Client: The site on the bacterial crossover junction endodeoxyribonuclease RuvC mixes oily helical side chains with polar groups and exposed backbone. How does a nanobody cover the oily parts while compensating the polar ones for the water they lose?

The target sequence is: MPNSRLILGIDPGTALVGWGVVCQQGNKLSLRAVGCIKNTPQMPQSERLLRIYEQTTKILAEYKPDVAAVEKLFFTKNITTGMSVSQARGVILLTLIQSGIKLAEYGPEQVKLSVCGYGRADKKQVQTMVKRLLGLKEIVKPDDAADALATAICHAQSSILDRVKIKKKN

The starting nanobody is: QVQLVESGGGMVQPGGSLRLSCAASGFTFGIYPMSWVRRAPGKGPEWVSTIGTIGGVTNYADSVKGRFTISRDNAKNTLYLQMNSLKPEDTALYYCAAVDVRRVGYHWGQGTQVTVSS

This is the structural model for those sequences.
Amino acid sequence: MPNSRLILGIDPGTALVGWGVVCQQGNKLSLRAVGCIKNTPQMPQSERLLRIYEQTTKILAEYKPDVAAVEKLFFTKNITTGMSVSQARGVILLTLIQSGIKLAEYGPEQVKLSVCGYGRADKKQVQTMVKRLLGLKEIVKPDDAADALATAICHAQSSILDRVKIKKKN
Amino acid sequence: QVQLVESGGGMVQPGGSLRLSCAASGFTFGIYPMSWVRRAPGKGPEWVSTIGTIGGVTNYADSVKGRFTISRDNAKNTLYLQMNSLKPEDTALYYCAAVDVRRVGYHWGQGTQVTVSS
Repeated sequence: MPNSRLILGIDPGTALVGWGVVCQQGNKLSLRAVGCIKNTPQMPQSERLLRIYEQTTKILAEYKPDVAAVEKLFFTKNITTGMSVSQARGVILLTLIQSGIKLAEYGPEQVKLSVCGYGRADKKQVQTMVKRLLGLKEIVKPDDAADALATAICHAQSSILDRVKIKKKN
Repeated sequence: QVQLVESGGGMVQPGGSLRLSCAASGFTFGIYPMSWVRRAPGKGPEWVSTIGTIGGVTNYADSVKGRFTISRDNAKNTLYLQMNSLKPEDTALYYCAAVDVRRVGYHWGQGTQVTVSS
């Protein structure tokens, strides 16, 4: 019987923090839960970060995932948006460590490669493949939640390959 | 070491069919997502299709959807691409690739040439 585990994916967005919990049982994935932490722009940044901490703590307590998968940040064009997302991500990472949850980090190309088989896949392709891989009837919305699930799926695929890594020679 | 050997390419007229095969060795075939990627003359690589390990889910580029079918036989360590209704635009060197998400890349084969012309 294949072991099962819960993978929490988290996508720190500019307006929303997307999250999703995927149950992995061997090569089979299923959706356990999905949602968003809403960040209002009128709220001071410190209060917004506290809310992210509190909501992430509640998610961890409810689902008790075996691992959390978080996308790495890459800043290319919008430094103001990037700084805000980086702060939210920092709070999430700290919350995970304080809660004893194992952390795995993945780049955006890595997530696309794992979900779509192509590292330069567009957003629509990723959303379609998340739906298919989890056996869903509808595209996951909002986009931040779909991206969080994509990151969780990326971890699921990487962990399958990690069994081969145990035998790797340097 | 990872080895991927493609075969089944050749010359075919427009509207014809070909079936490509890729024999894999040196790794645990059944746990890797597998892809076909093609390179037309003078162009960069173009992803064609991927077949995953999770539920056998397939994905196709829009340009080949409905005409090409990817499949795998894990007992034989073999990847296939059935190509129907071939067009001159499908002329390319076709590569079998094992997707390595940990390294953000592919392990490549040598390629097999497909030429579609009158």

Consultant: We can compare variants, each against the best design so far, which I call the template. All structures and outcomes here are computed, with no experimental measurement behind them. Numbering runs sequentially along each chain and follows no antibody scheme.

Client: Is Y32->I, in the binder's CDR1, harmful or helpful to the complex?

Consultant: Harmful, by prediction. Y32 rests against target L161, and the isoleucine variant has no reliable bound structure. A short, branched side chain may be a poor substitute for the ring's reach and flat face.

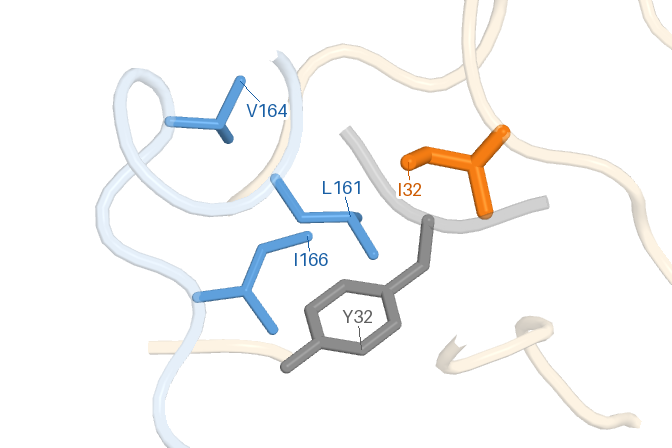
Y32->I beside target L161, V164 and I166, with the old side chain gray, the new one orange and the target's residues blue. Dashes in these pictures mark polar contacts in a single prediction; the discussion ignores those that don't recur across predictions.

Client: How does I31->W, next door, change affinity?

Consultant: It is predicted to lower it sharply. Binder I31 fits against a hydrophobic cluster of target I160, L161 and V164. Tryptophan is hydrophobic too, but probably too bulky here, and the binder's placement becomes uncertain.

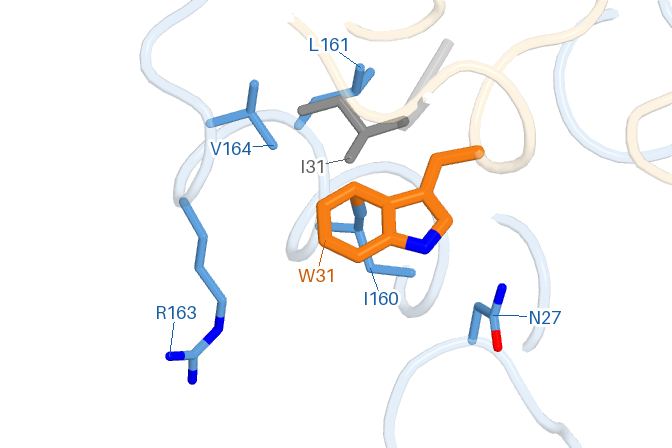
I31->W with target N27, I160, L161, R163 and V164.

Client: Does T50->V in CDR2 make a better binder?

Consultant: No, a worse one in the predictions. T50 touches target G117 and hydrogen-bonds to its backbone. Valine has nearly the same shape but no hydroxyl, which may be why this variant lacks a convincing fit.

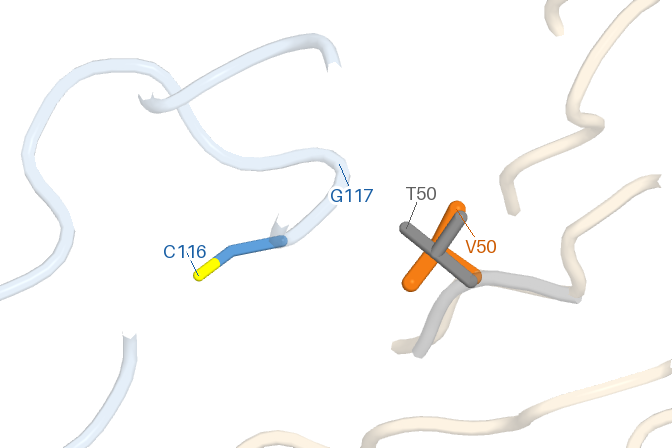
T50->V with target C116 and G117.

Client: Is the I31->N version a better binder than the template?

Consultant: No, it is expected to be far poorer, with no dependable docking. Asparagine is close to isoleucine in size, but offers a polar amide to target I160, L161 and V164. Together with the tryptophan result, this suggests that both size and hydrophobicity matter.

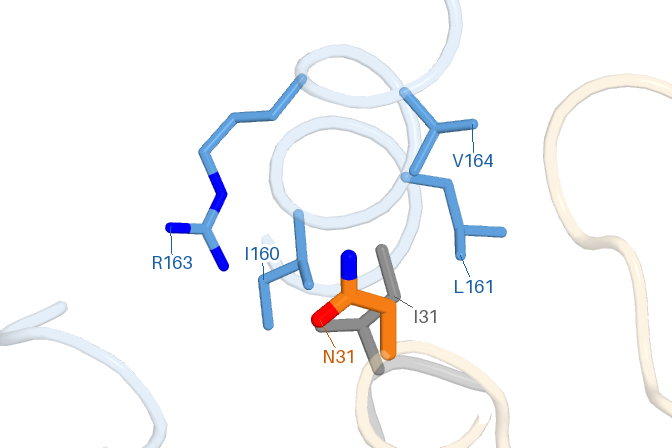
I31->N overlaid on the template's pose, near target I160, L161 and V164.

Client: Does S35->G in CDR1 help or harm the complex?

Consultant: It harms the modelled complex badly. S35 only grazes target G117, so contacts do not explain why the binding mode becomes unclear. Glycine might loosen the nanobody's own structure.

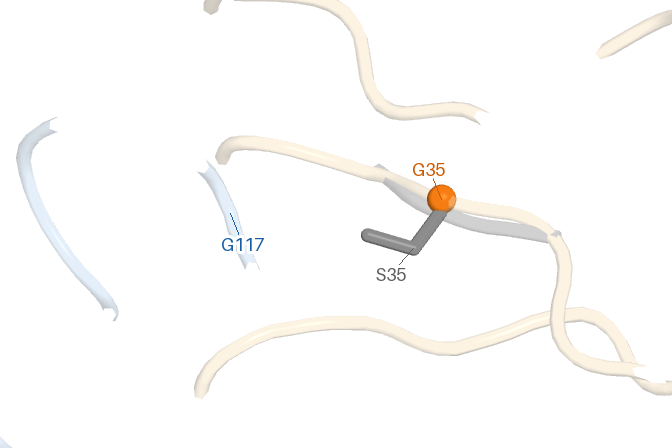
S35->G overlaid on the template's pose, near target G117.

Client: What does V101->S in CDR3 do to affinity?

Consultant: Predicted affinity falls steeply. V101 lies among target L113, S114, Q157 and S158, with its backbone hydrogen-bonded to target Q110. Serine could in principle keep that bond, so lost nonpolar packing is the likelier reason the variant cannot be placed reliably.

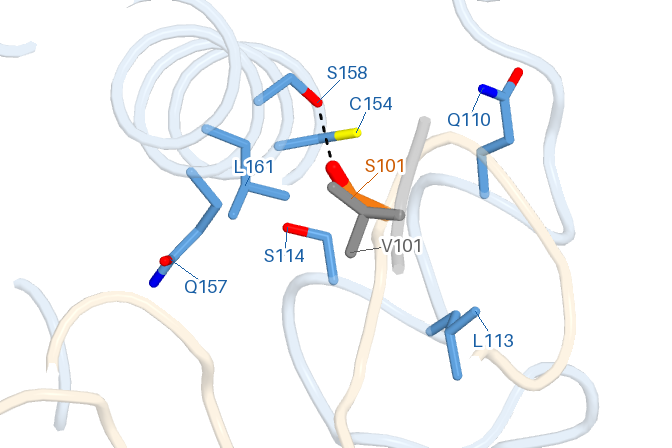
V101->S with target Q110, L113, S114, Q157 and S158.

Client: Does P33->L in CDR1 improve the binder?

Consultant: No, predicted binding is about the same, so the template keeps proline. Proline contacts target Q157, whereas leucine contacts target S114. Meanwhile, binder I54 leaves target L133, and binder R102 loses its hydrogen bond to target L161. The new packing may just offset those losses.

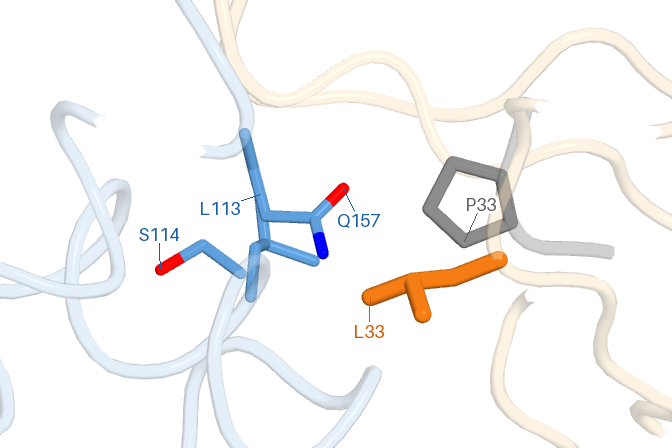
P33->L with target L113, S114 and Q157.

Client: Is a version with both Y32->F and Y106->R better than the template?

Consultant: No, it is computed to be far poorer and has no clear bound position. The first mutation keeps a ring for target L161 but drops the hydroxyl. The second puts a flexible cation in place of a CDR3 tyrosine that covers target L113 and hydrogen-bonds to the backbone of target G117. This trial cannot separate their effects.

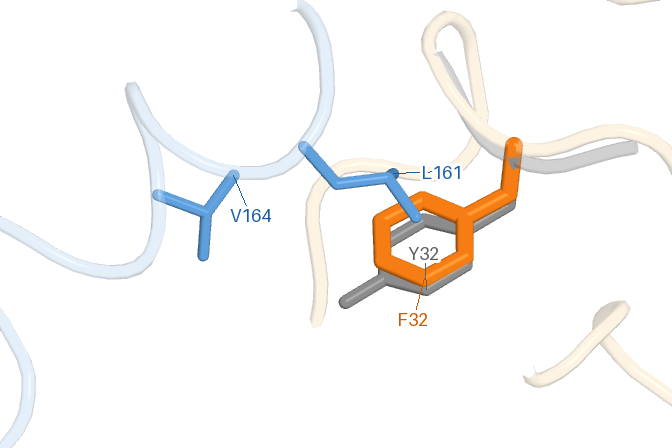
Y32->F overlaid on the template's pose, near target L161 and V164.

Client: Are V99->G and R103->S, together in CDR3, harmful or helpful?

Consultant: Very harmful, according to the prediction, which yields no trustworthy complex. V99 leans on target L113, while R103 has no consistent target partner. Glycine could leave a gap and slacken the loop, but the lost arginine may matter too.

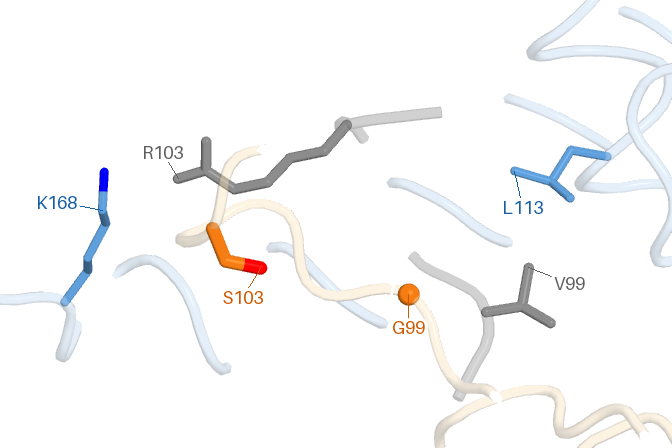
V99->G and R103->S overlaid on the template's pose, near target L113 and K168.

Client: How does pairing R102->E with R103->H change affinity?

Consultant: It is expected to lower it greatly, and the docking becomes doubtful. Binder R102 lies along target L161 and donates a hydrogen bond to its backbone, which a charged glutamate side chain cannot do. The pair also makes CDR3 more negative near target D162, though neither mutation can be blamed alone.

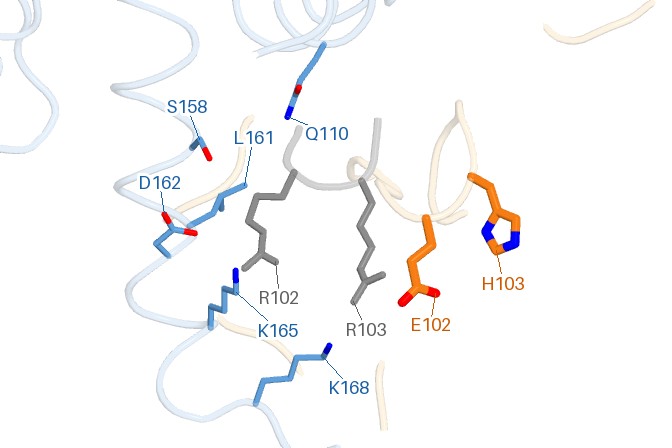
R102->E and R103->H overlaid on the template's pose, near target S158, L161 and D162.

Client: Does G55->R in CDR2 make a better binder?

Consultant: Yes, a far better one by prediction, and it becomes the template. Glycine only brushes target N27. Arginine reaches across target L133, L134 and G135 and hydrogen-bonds to the backbones of L29, L133 and L134. Its length and hydrogen-bond donors probably suit the exposed carbonyls there. Elsewhere, binder Y32 gains contact with target I166, while binder P33 and I54 ease away from target Q157 and N27, respectively.

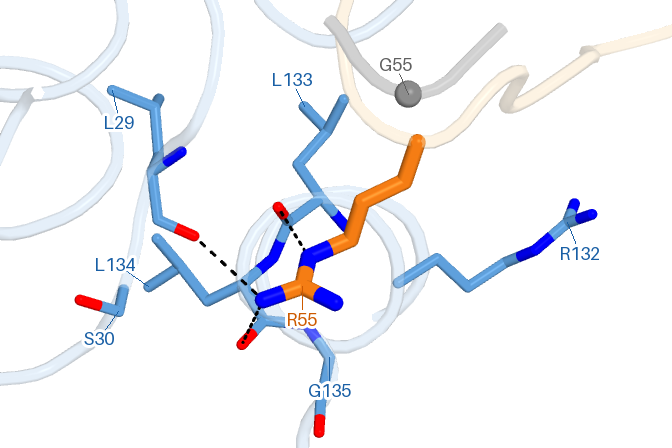
G55->R with target L29, L133, L134 and G135.

Client: Is the version with Y32->L and D100->V better than this new template?

Consultant: No, its predicted binding is far poorer, with no well-defined arrangement. It gives up the ring that meets target L161 and I166, along with a CDR3 aspartate that only skims target L113 and L161. Lost packing or an altered loop shape could be responsible.

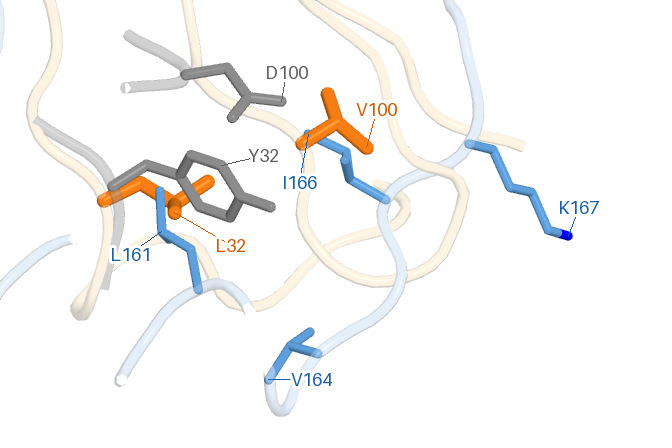
Y32->L and D100->V overlaid on the template's pose, near target L161, V164 and I166.

Client: Is P33->S combined with R102->H harmful or helpful?

Consultant: Helpful in the modelled complex, and both mutations enter the template. H102 stays against target L161, adds packing with S158, and trades arginine's backbone bond for hydrogen bonds to target S158 and D162. S33, like the proline, hardly reaches target Q157. Binder V101 shifts its packing from target L113 and S158 to Q110. This trial alone credits neither mutation.

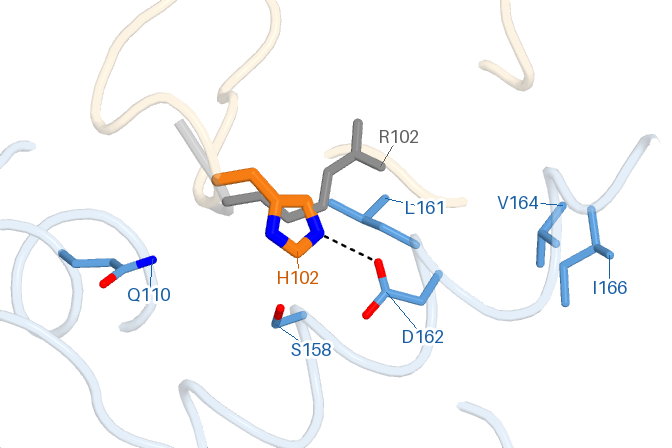
R102->H with target Q110, S158, L161 and D162.

Client: How does the reversal H102->R change affinity?

Consultant: It probably leaves predicted affinity unchanged, and H102 stays. Arginine lies against target L161 and D162 without histidine's hydrogen bonds, so those bonds seem to offer little net advantage. Since S33 remains, this points toward serine as a source of the previous gain, although its contacts do not show why.

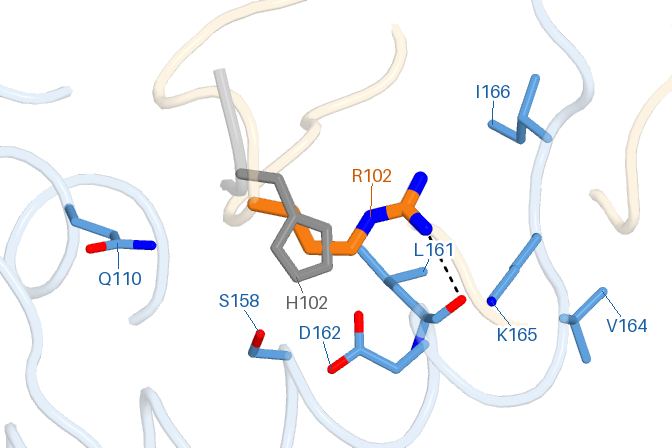
H102->R with target S158, L161 and D162.

Client: Does V104->A in CDR3 make a better binder?

Consultant: No, it is predicted to be no different, so valine stays. V104 sits against target E109 and Q110, whereas alanine just brushes Q110 and L113. Binder V101 also loses its packing with target Q110. Covering these polar side chains appears to be worth little.

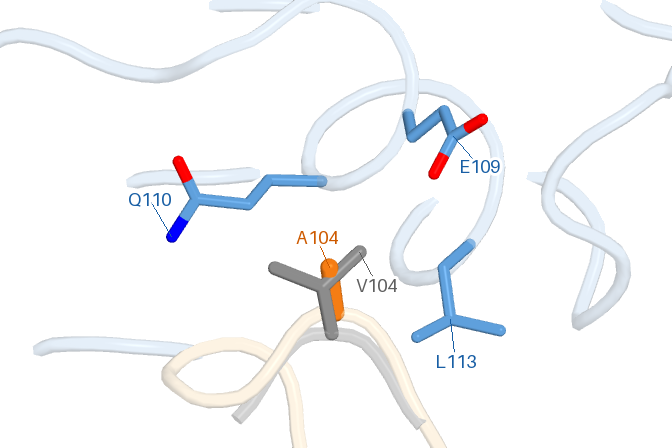
V104->A with target E109, Q110 and L113.

Client: Is the R55->H version a better binder than the template?

Consultant: No, it is expected to be poorer, and R55 is kept. In this template, arginine hydrogen-bonds to the backbones of target L29 and L133 and spans L133 to G135. Histidine makes only glancing contact with target N27, presumably because it is too short to reach those carbonyls.

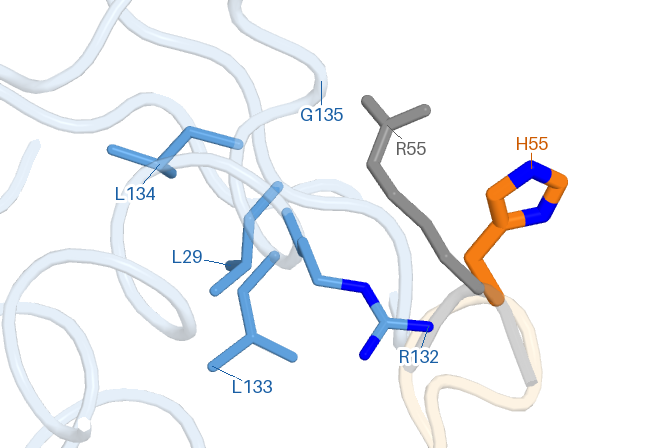
R55->H with target L29, L133, L134 and G135.

Client: Is G52->F in CDR2 harmful or helpful to the complex?

Consultant: Helpful, as computed, and it joins the template. Glycine has no lasting target contact, while phenylalanine nestles against target V115, C116, M129 and L133, probably filling vacant hydrophobic space. Binder S33 gains a hydrogen bond to target Q157, and framework W47 now meets target G117. In exchange, binder T50 loses its hydrogen bond to G117, and binder R55 and V57 lose packing with target L133 and M129, respectively.

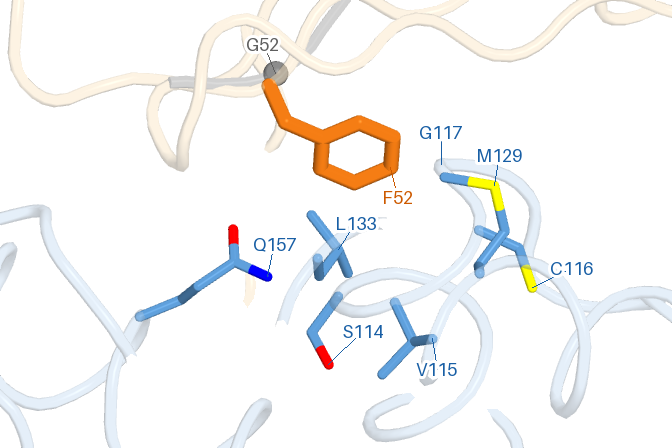
G52->F with target V115, C116, M129 and L133.

Client: How does V104->G change affinity?

Consultant: Predicted affinity stays about level, and the template is unchanged. Glycine gives up valine's packing with target E109 and Q110 and only skims Q110 and L113. Binder V101 moves its packing from target Q110 to S158, while binder H102 leaves S158 and bonds to Q110 through its own backbone. The loop seems able to compensate.

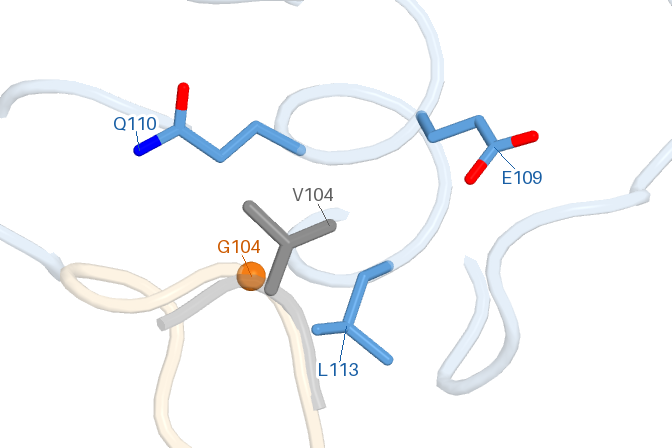
V104->G with target E109, Q110 and L113.

Client: Which design is best overall?

Consultant: The one carrying P33->S, G52->F, G55->R and R102->H. It ranks far above the start, and its interface is predicted with confidence.

Its sequence is: QVQLVESGGGMVQPGGSLRLSCAASGFTFGIYSMSWVRRAPGKGPEWVSTIFTIRGVTNYADSVKGRFTISRDNAKNTLYLQMNSLKPEDTALYYCAAVDVHRVGYHWGQGTQVTVSS

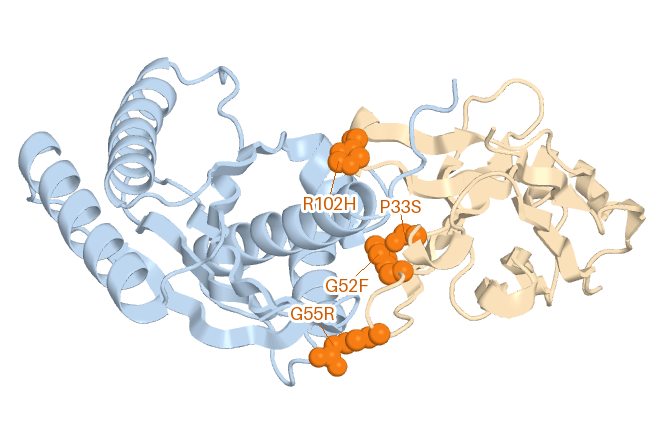
The whole final complex, with the target pale blue, the binder pale orange and the side chains that differ from the start as orange spheres.

Client: What does this target want from a binder?

Consultant: The predictions favor hydrophobic side chains sized to their patches: binder I31 and Y32 around target L161, binder F52 against target V115, C116, M129 and L133, and binder V101 beside target Q110 and S114. Binder V99 and Y106 cover target L113, though the evidence for keeping them comes only from paired mutations.

They also favor hydrogen bonds to the target's exposed backbone. The clearest case is a long donor, binder R55, reaching target L29, L133 and L134. Binder W47 and Y106 similarly engage target G117, and binder N59 engages target C116. Threonine is preferred to valine at binder position 50 in the starting design, although its hydrogen bond is absent from the final one. A small polar residue at binder position 33 suits target Q157.

There is latitude at binder position 102, which accepts histidine or arginine, and at 104, which accepts valine, alanine or glycine. The predictions argue against a very bulky or polar residue at 31, isoleucine at 32, glycine at 35, histidine at 55 and serine at 101, and more tentatively against making 102 and 103 more negative.